The target is the beta subunit of a bacterial 3-phenylpropionate/cinnamic acid dioxygenase.

Target sequence: MKELIVNQEKRVSPELHYEISQFLYYEIALLDEWRFRDWLELLSEDLSYTMRTIVNAQTRDRRKSIQPPTTWLFNDNKFQLERRIARLETGMAWAEEPPSRTRHLLTNLVITETDLPDQFHVQSNYLLYRSQKERDEVFYVGKRLDCVRRNPKTDSWLICKREITLDQAVLTFHNLSVLF

Starting nanobody, numbered sequentially along its chain: EVQLVESGGGLVQPGGSLRLSCAASGFTFSLYSLSWVRQAPGKGLEWIGRIYSDGNTDYNPSLKSLVTISRDNSKNTLYLQMNSLRAEDTATYYCARRGPGVIGTRPSDIDGLGYWGQGTTVTVSS

The two are predicted to dock like this:
């Protein structure tokens, strides 16, 4: 049995699907190239950027595992993301804290219309490789639910919502240094 | 299928004015910028201008005083108003839309235009 993201919203045309996919591939390339200021320009001023964790409840107390976790790894607007980037840039400037090497893989895009003619939903799966120093390798895997909006002043797009689900238990991520 | 059809060309006297139209179909017109480009006989393509979905425009600086681009999203129609026409404005005029997946091109860069009309010919002659 395949696990598919199935929704009842109308799928966009193949051309529009290609366009939004190319935009999102460009967006993650900016992150992998450490072009964080260019990446910020792809975010709408009203951005909501959220990521929740699933608390690993493999303890002997199974009743705790029934209640959903409420811990946020991200709960940011655009200004708060800029502050995270400023912190990363400070580390880069000192050259004593090299940035993580990353590779964003984005796939399984389902792009659908919304009630607004200039906005679209994007459901996707991600795999994010992160390496810092020779031994610090991490993979993050999960899904994103994005909302993208046409930028009427350019021929491009803005991300106005990103909801990130991590499929892994997150035990120690209190200061996440990568962007999804 | 994306279609762009220009109309409104013809013979006009020097100093005259002309308004060209471009009827668009096969895509969501309101989401895309559109461009006008011309080609004089025996010459290369010359970018005229681009209009964005919000109605803002960028023009070729050498043509800015001659032309005005507008759009009517309710009619899926792009317009080019030309005034004070001279013999050197004799050309085939095309409307065009960027191709799929083209991101971040400058307005004057015609290499990213992937859908073109067949053109309408304007002749400025006494």

Every structure and outcome here comes from prediction, not from measurement.

## Step 1: Y32R, R98K, G101V

Q: Binder Tyr32 hydrogen-bonds to target Glu19, binder Arg98 forms salt bridges with target Glu19 and Asp155, and binder Gly101 grazes the target's helix. Does the Y32R, R98K, G101V variant retain, exceed or fall short of the starting design's predicted binding?

A: It falls short, with no reliable pose. Any of the three edits could be responsible. The starting design remains the template, the best design so far, on which each step builds.

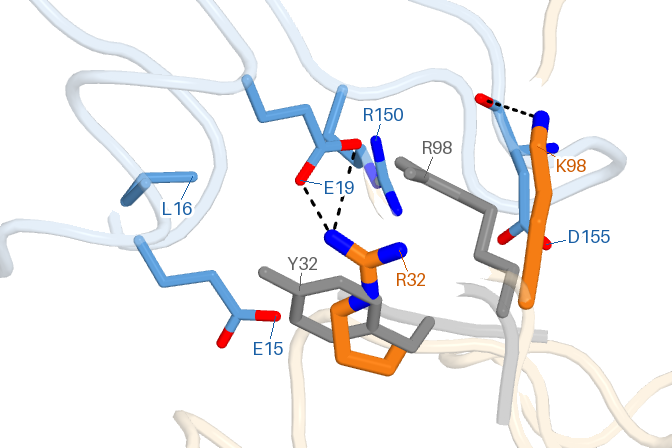
Y32R and R98K near target Glu19, Arg150 and Asp155, with old side chains gray, new ones orange and target residues blue. Throughout, dashed lines are the polar contacts of just the one model drawn; only those that persist from model to model count as bonds in the text.

## Step 2: S30R

Q: Binder Ser30, in CDR1, has no lasting contact with the target. Would S30R hurt how the binder sticks?

A: No, likely no real effect. Arg30 reaches target Pro117 and hydrogen-bonds to its backbone, but this apparently adds little here. The template keeps serine.

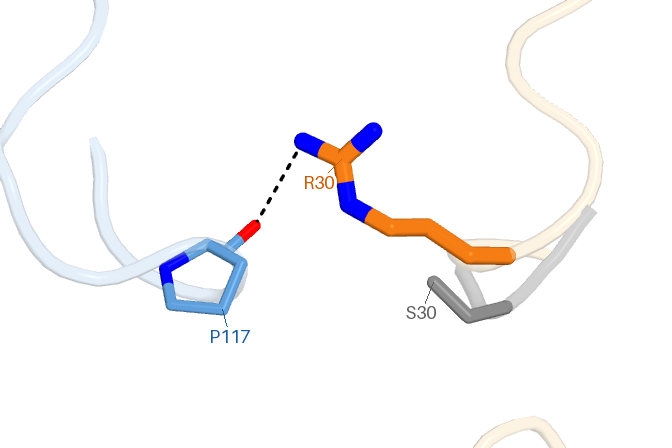
S30R beside target Pro117.

## Step 3: L31Y, Y32D, I103T

Q: Binder Leu31 nestles among target Leu16, Asp118, Phe120 and Arg150, while binder Tyr32 and Ile103 meet target Glu19 and Phe23, respectively. Do L31Y, Y32D and I103T reduce the binder's hold?

A: Yes, the predicted hold is greatly reduced, and the binder cannot be placed with confidence. Aspartate may repel Glu19, and the other edits may spoil nonpolar packing, but their effects cannot be separated.

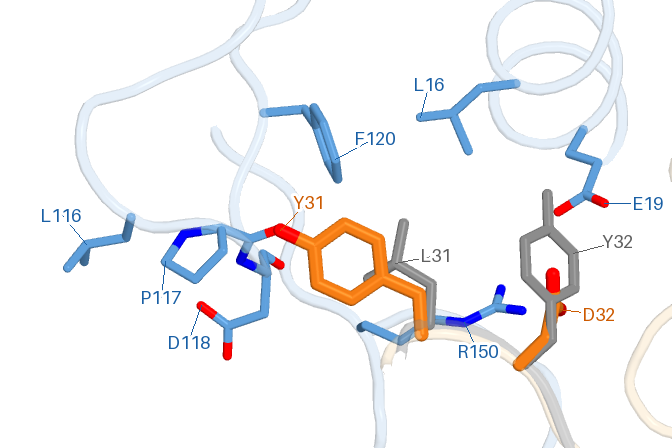
L31Y and Y32D laid onto the earlier pose, near target Leu16, Glu19, Phe120 and Arg150.

## Step 4: S33G

Q: Binder Ser33 hydrogen-bonds to target Asp155 through both backbone and side chain. Should S33G be considered a gain-of-binding variant?

A: No, predicted binding is about the same. Glycine keeps the backbone bond, which suggests the hydroxyl is dispensable. The template is unchanged.

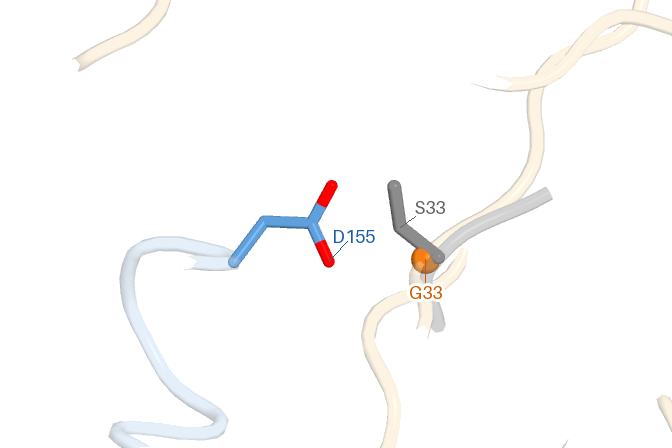
S33G beside target Asp155.

## Step 5: S33G, R98K, G104D

Q: Binder Ser33 bonds to target Asp155, binder Arg98 pairs with target Glu19 and Asp155, and binder Gly104 has no regular partner. How does the S33G, R98K, G104D variant compare with the template?

A: It exceeds the template's predicted binding, and all three edits carry forward. Gly33 and Lys98 still hydrogen-bond to Asp155, but the arginine's salt bridges vanish and Asp104 finds no stable contact. The contacts do not explain the gain, and no single edit can claim it.

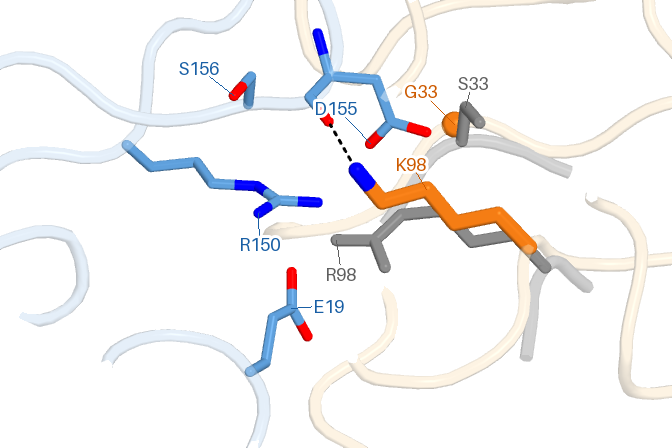
R98K and S33G near target Glu19, Arg150 and Asp155.

## Step 6: R50G, Y52F, D54K

Q: In the binder's CDR2, Arg50 brushes target Asp155, Tyr52 lies along target Lys153 to Asp155, and Asp54 rests on target Pro152. Would R50G, Y52F and D54K hurt binding?

A: Yes, they are predicted to hurt badly, leaving no dependable pose. A lysine near target Lys153 could be repelled, though either of the other edits may matter as much.

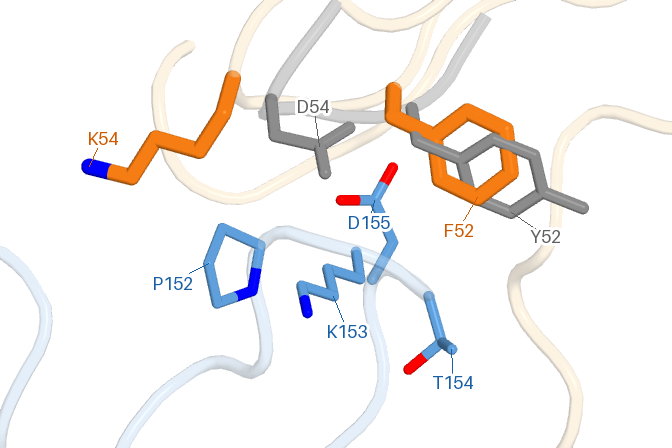
Y52F and D54K along target Pro152 to Asp155.

## Step 7: G33R, I103K, D104Y

Q: Binder Gly33 bonds to target Asp155, binder Ile103 leans on target Phe23 and Tyr26, and binder Asp104 lacks a consistent contact. Do G33R, I103K and D104Y loosen the hold?

A: Yes, the modelled hold is far weaker, and no convincing pose emerges. Crowding at position 33 and the loss of a nonpolar side chain at 103 are plausible causes, but neither is isolated.

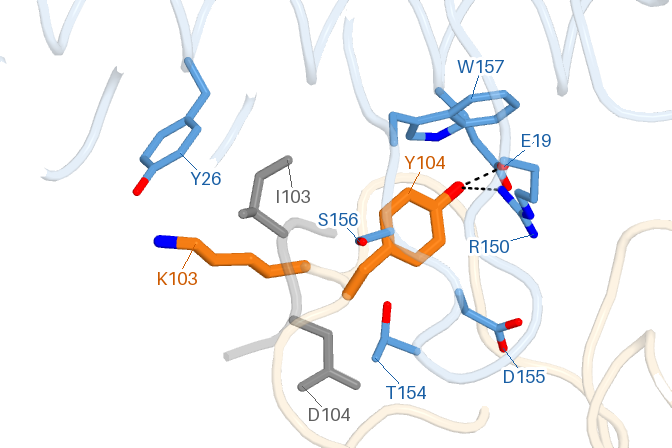
D104Y and I103K near target Tyr26, Asp155 and Trp157.

## Step 8: L31D

Q: Binder Leu31 sits against target Asp118, Phe120 and Arg150, with a backbone hydrogen bond to that arginine. Is L31D a gain-of-binding variant?

A: No, it suffers a large predicted loss, and its placement becomes uncertain. The site probably needs a nonpolar side chain, since aspartate is costly to strip of water and would bring negative charge close to Asp118.

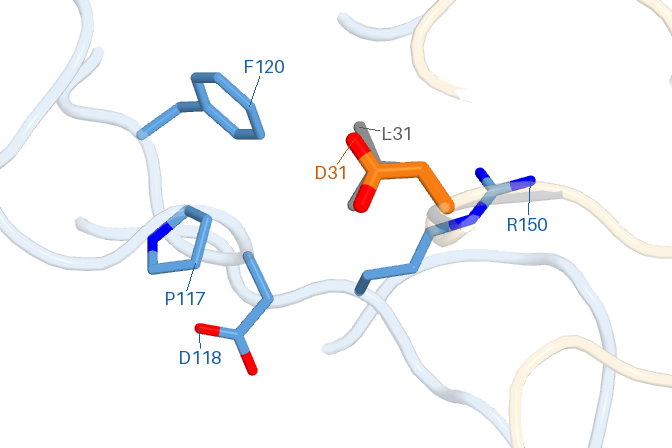
L31D laid onto the earlier pose, near target Asp118, Phe120 and Arg150.

## Step 9: G101K

Q: Binder Gly101, in CDR3, skims target Tyr18, Glu19 and Gln22. Does G101K retain, exceed or fall short of the template's binding?

A: It is predicted to fall short. Lys101 only grazes Tyr18. Binder Arg97 gains a salt bridge to Glu19, while binder Tyr52 loses target Thr154. Glycine may let the loop lie close to the helix, which would also fit the valine result in step 1.

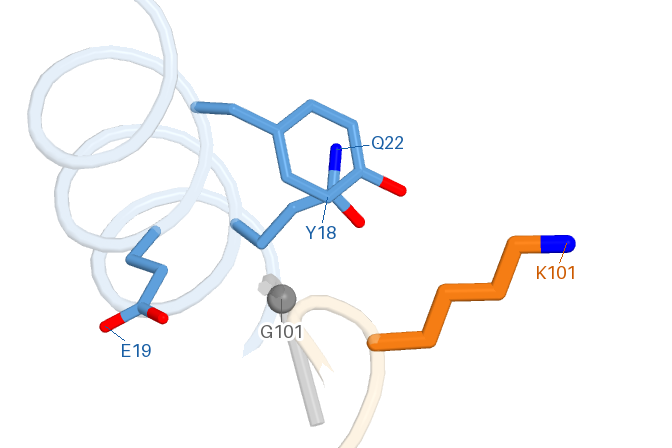
G101K near target Tyr18, Glu19 and Gln22.

## Step 10: K98M

Q: Binder Lys98 presses against target Asp155 and bonds to its backbone, but lies near the like charge of target Arg150. Would K98M hurt how the binder sticks?

A: Yes, it is predicted to hurt severely, with no trustworthy pose. Methionine is similar in length but uncharged, and its side chain cannot donate a hydrogen bond. A positive group beside Asp155 seems to outweigh any repulsion from Arg150.

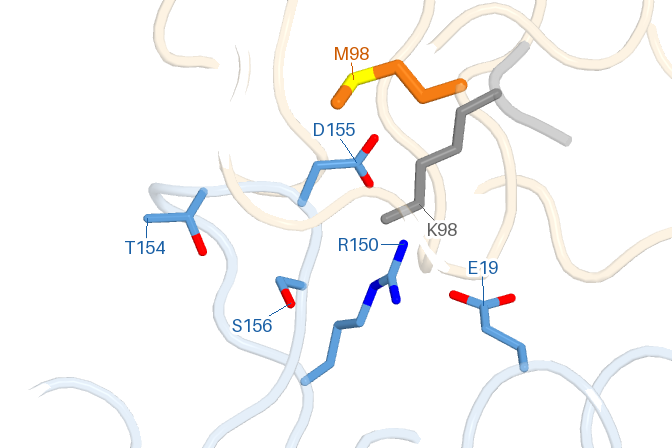
K98M laid onto the earlier pose, near target Glu19, Arg150 and Asp155.

## Step 11: Y32F

Q: Binder Tyr32 lies against target Glu19 and Arg150 and hydrogen-bonds to the glutamate. Does Y32F reduce how well the binder holds on?

A: No, the predicted hold becomes firmer, and Y32F joins the template. The ring keeps both packing contacts, while Glu19 gains a salt bridge with binder Arg97 and a bond to the backbone of binder Gly101. Binder Tyr52 also trades target Thr154 for Pro152. Removing the hydroxyl may free the glutamate for better partners.

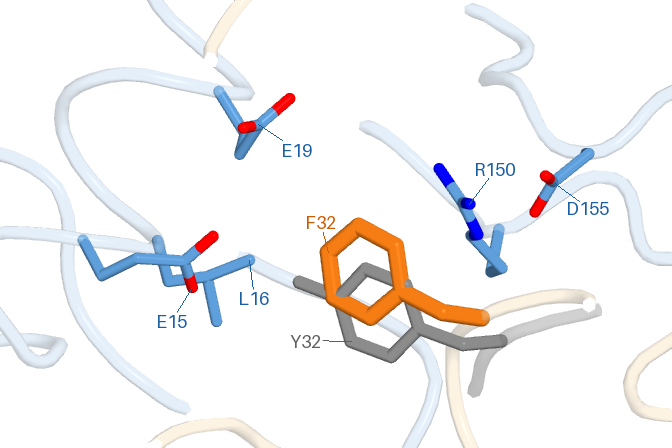
Y32F near target Glu19 and Arg150.

## Step 12: D104I

Q: In this template, binder Asp104 touches target Thr154 and Asp155, despite sharing the latter's charge. Should D104I count as a gain-of-binding variant?

A: No, computed binding drops sharply. Ile104 hardly reaches Thr154, binder Leu31 loses target Asp118, and binder Tyr52 loses Asp155. A bulky nonpolar residue may shift how CDR3 sits, at a cost greater than any repulsion it relieves.

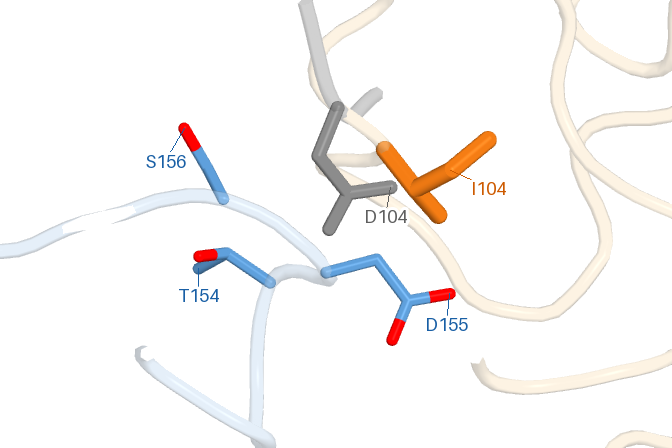
D104I near target Thr154, Asp155 and Ser156.

## Step 13: I110L

Q: Binder Ile110, in CDR3, makes no sustained target contact. Does I110L retain, exceed or fall short of the template's predicted binding?

A: It retains it. Leu110 also stays off the target, though binder Tyr52 regains target Thr154. A conservative swap outside the interface seems to matter little, and the template keeps isoleucine.

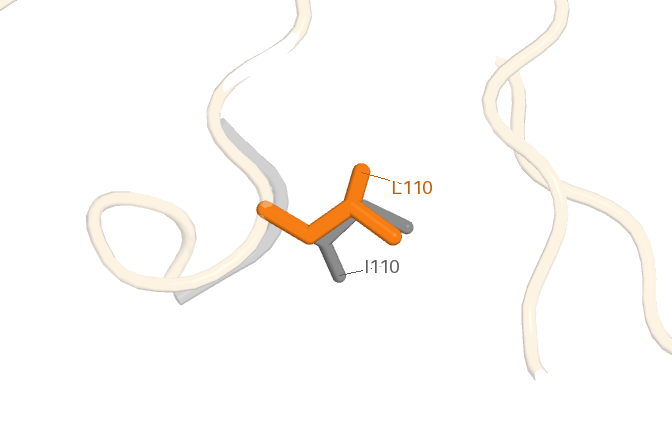
I110L, with no target residue close enough to draw.

## Step 14: G112P

Q: Binder Gly112 likewise has no settled contact with the target. Would G112P hurt binding?

A: Yes, it is predicted to hurt a great deal. Pro112 finds no partner, and binder Leu31 loses target Asp118, which hardly explains so large a drop. Proline's rigid ring may forbid a backbone shape that CDR3 needs.

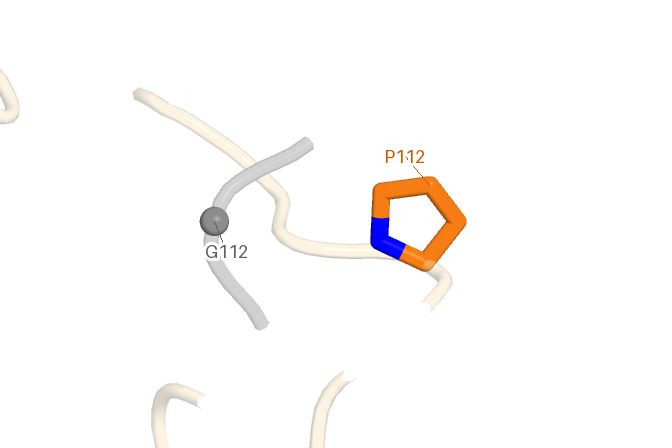
G112P, with the old binder laid onto the new pose and no target residue near enough to draw.

## Step 15: F32L

Q: Binder Phe32 rests on target Glu19 and Arg150. Does F32L weaken the hold?

A: Yes, the expected hold is much reduced. Leu32 only brushes target Arg150 and Asp155, and binder Leu31 and Tyr52 both lose contacts. Since tyrosine and phenylalanine each pack here, the site appears to need a broad, flat ring.

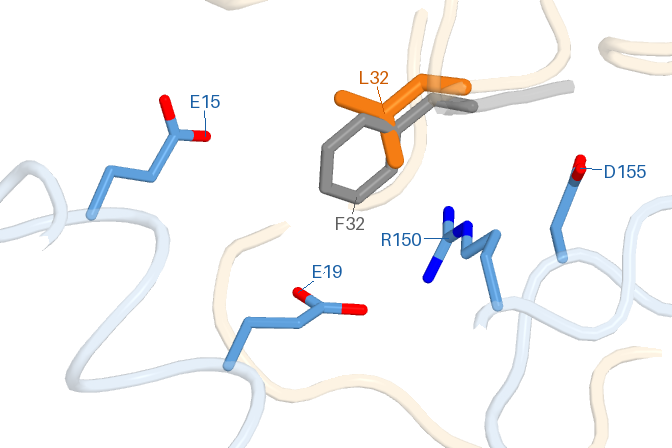
F32L near target Glu19, Arg150 and Asp155.

## Step 16: D54V

Q: Binder Asp54 sits against target Pro152. Should D54V be considered a gain-of-binding variant?

A: No, it loses predicted binding. Val54 still meets Pro152, but binder Tyr52 slips off that proline and binder Leu31 off target Asp118. Aspartate may suit the CDR2 turn, or the charge of nearby target Lys153, better than valine does.

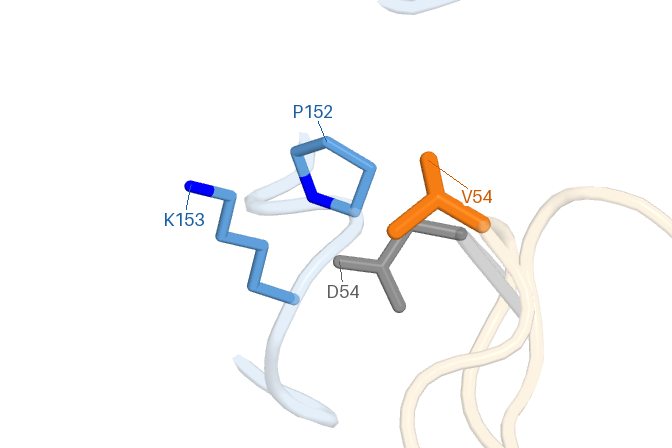
D54V beside target Pro152 and Lys153.

## Step 17: S30R

Q: Binder Ser30 still has no regular target partner. On the present template, does S30R retain, exceed or fall short of the predicted binding?

A: It exceeds it, and the edit is kept. Arg30 bonds to the backbone of target Pro117, and binder Lys98 gains a salt bridge with target Asp155, although binder Leu31 loses target Asp118. The same edit is neutral in step 2, so its value seems to depend on the edits adopted since.

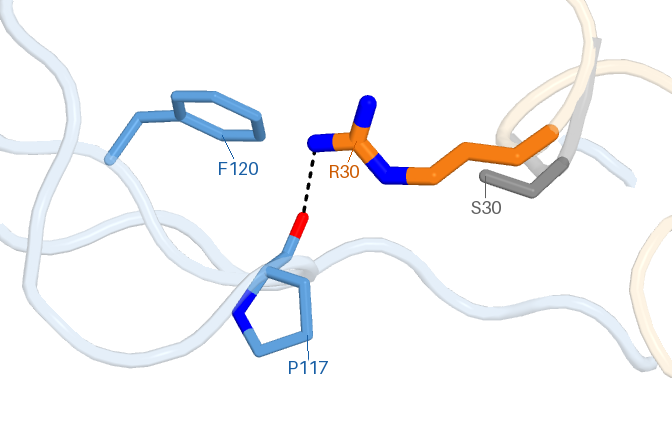
S30R near target Pro117 and Phe120.

## What this target wants

The best design carries S30R, Y32F, S33G, R98K and G104D. It is predicted to bind far better than the starting nanobody, with a confidently modelled interface.

Final sequence: EVQLVESGGGLVQPGGSLRLSCAASGFTFRLFGLSWVRQAPGKGLEWIGRIYSDGNTDYNPSLKSLVTISRDNSKNTLYLQMNSLRAEDTATYYCARKGPGVIDTRPSDIDGLGYWGQGTTVTVSS

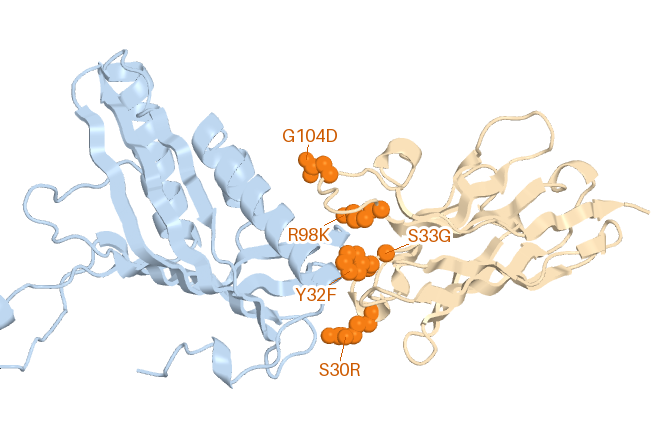
The final complex, with the target pale blue, the binder pale orange and side chains that differ from the start as orange spheres.

In the binder's CDR1, the predictions favor a nonpolar Leu31 against target Leu16, Phe120 and Arg150, and an aromatic ring at 32, preferably phenylalanine, against target Glu19 and Arg150. A small residue suffices at 33, whose backbone bonds to target Asp155. Arginine at 30 can help, depending on the surrounding sequence. In CDR2, Tyr52 and Asp54 rest on target Asp155 and Pro152.

In CDR3, the favored design meets the target's acids with positive charges: Arg97 pairs with target Glu15 and Glu19, and Lys98 with target Asp155. Binder Pro100 and Ile103 cover the target's aromatic Tyr18, Phe23 and Tyr26, and binder Asp104 hydrogen-bonds to Tyr26.

The predictions argue against aspartate at binder position 31, losing the ring at 32 or the charge at 98, and branched nonpolar residues at 54 and 104. They also favor keeping binder Gly101 and Gly112, probably because loop shape matters even where there is no side chain to touch the target.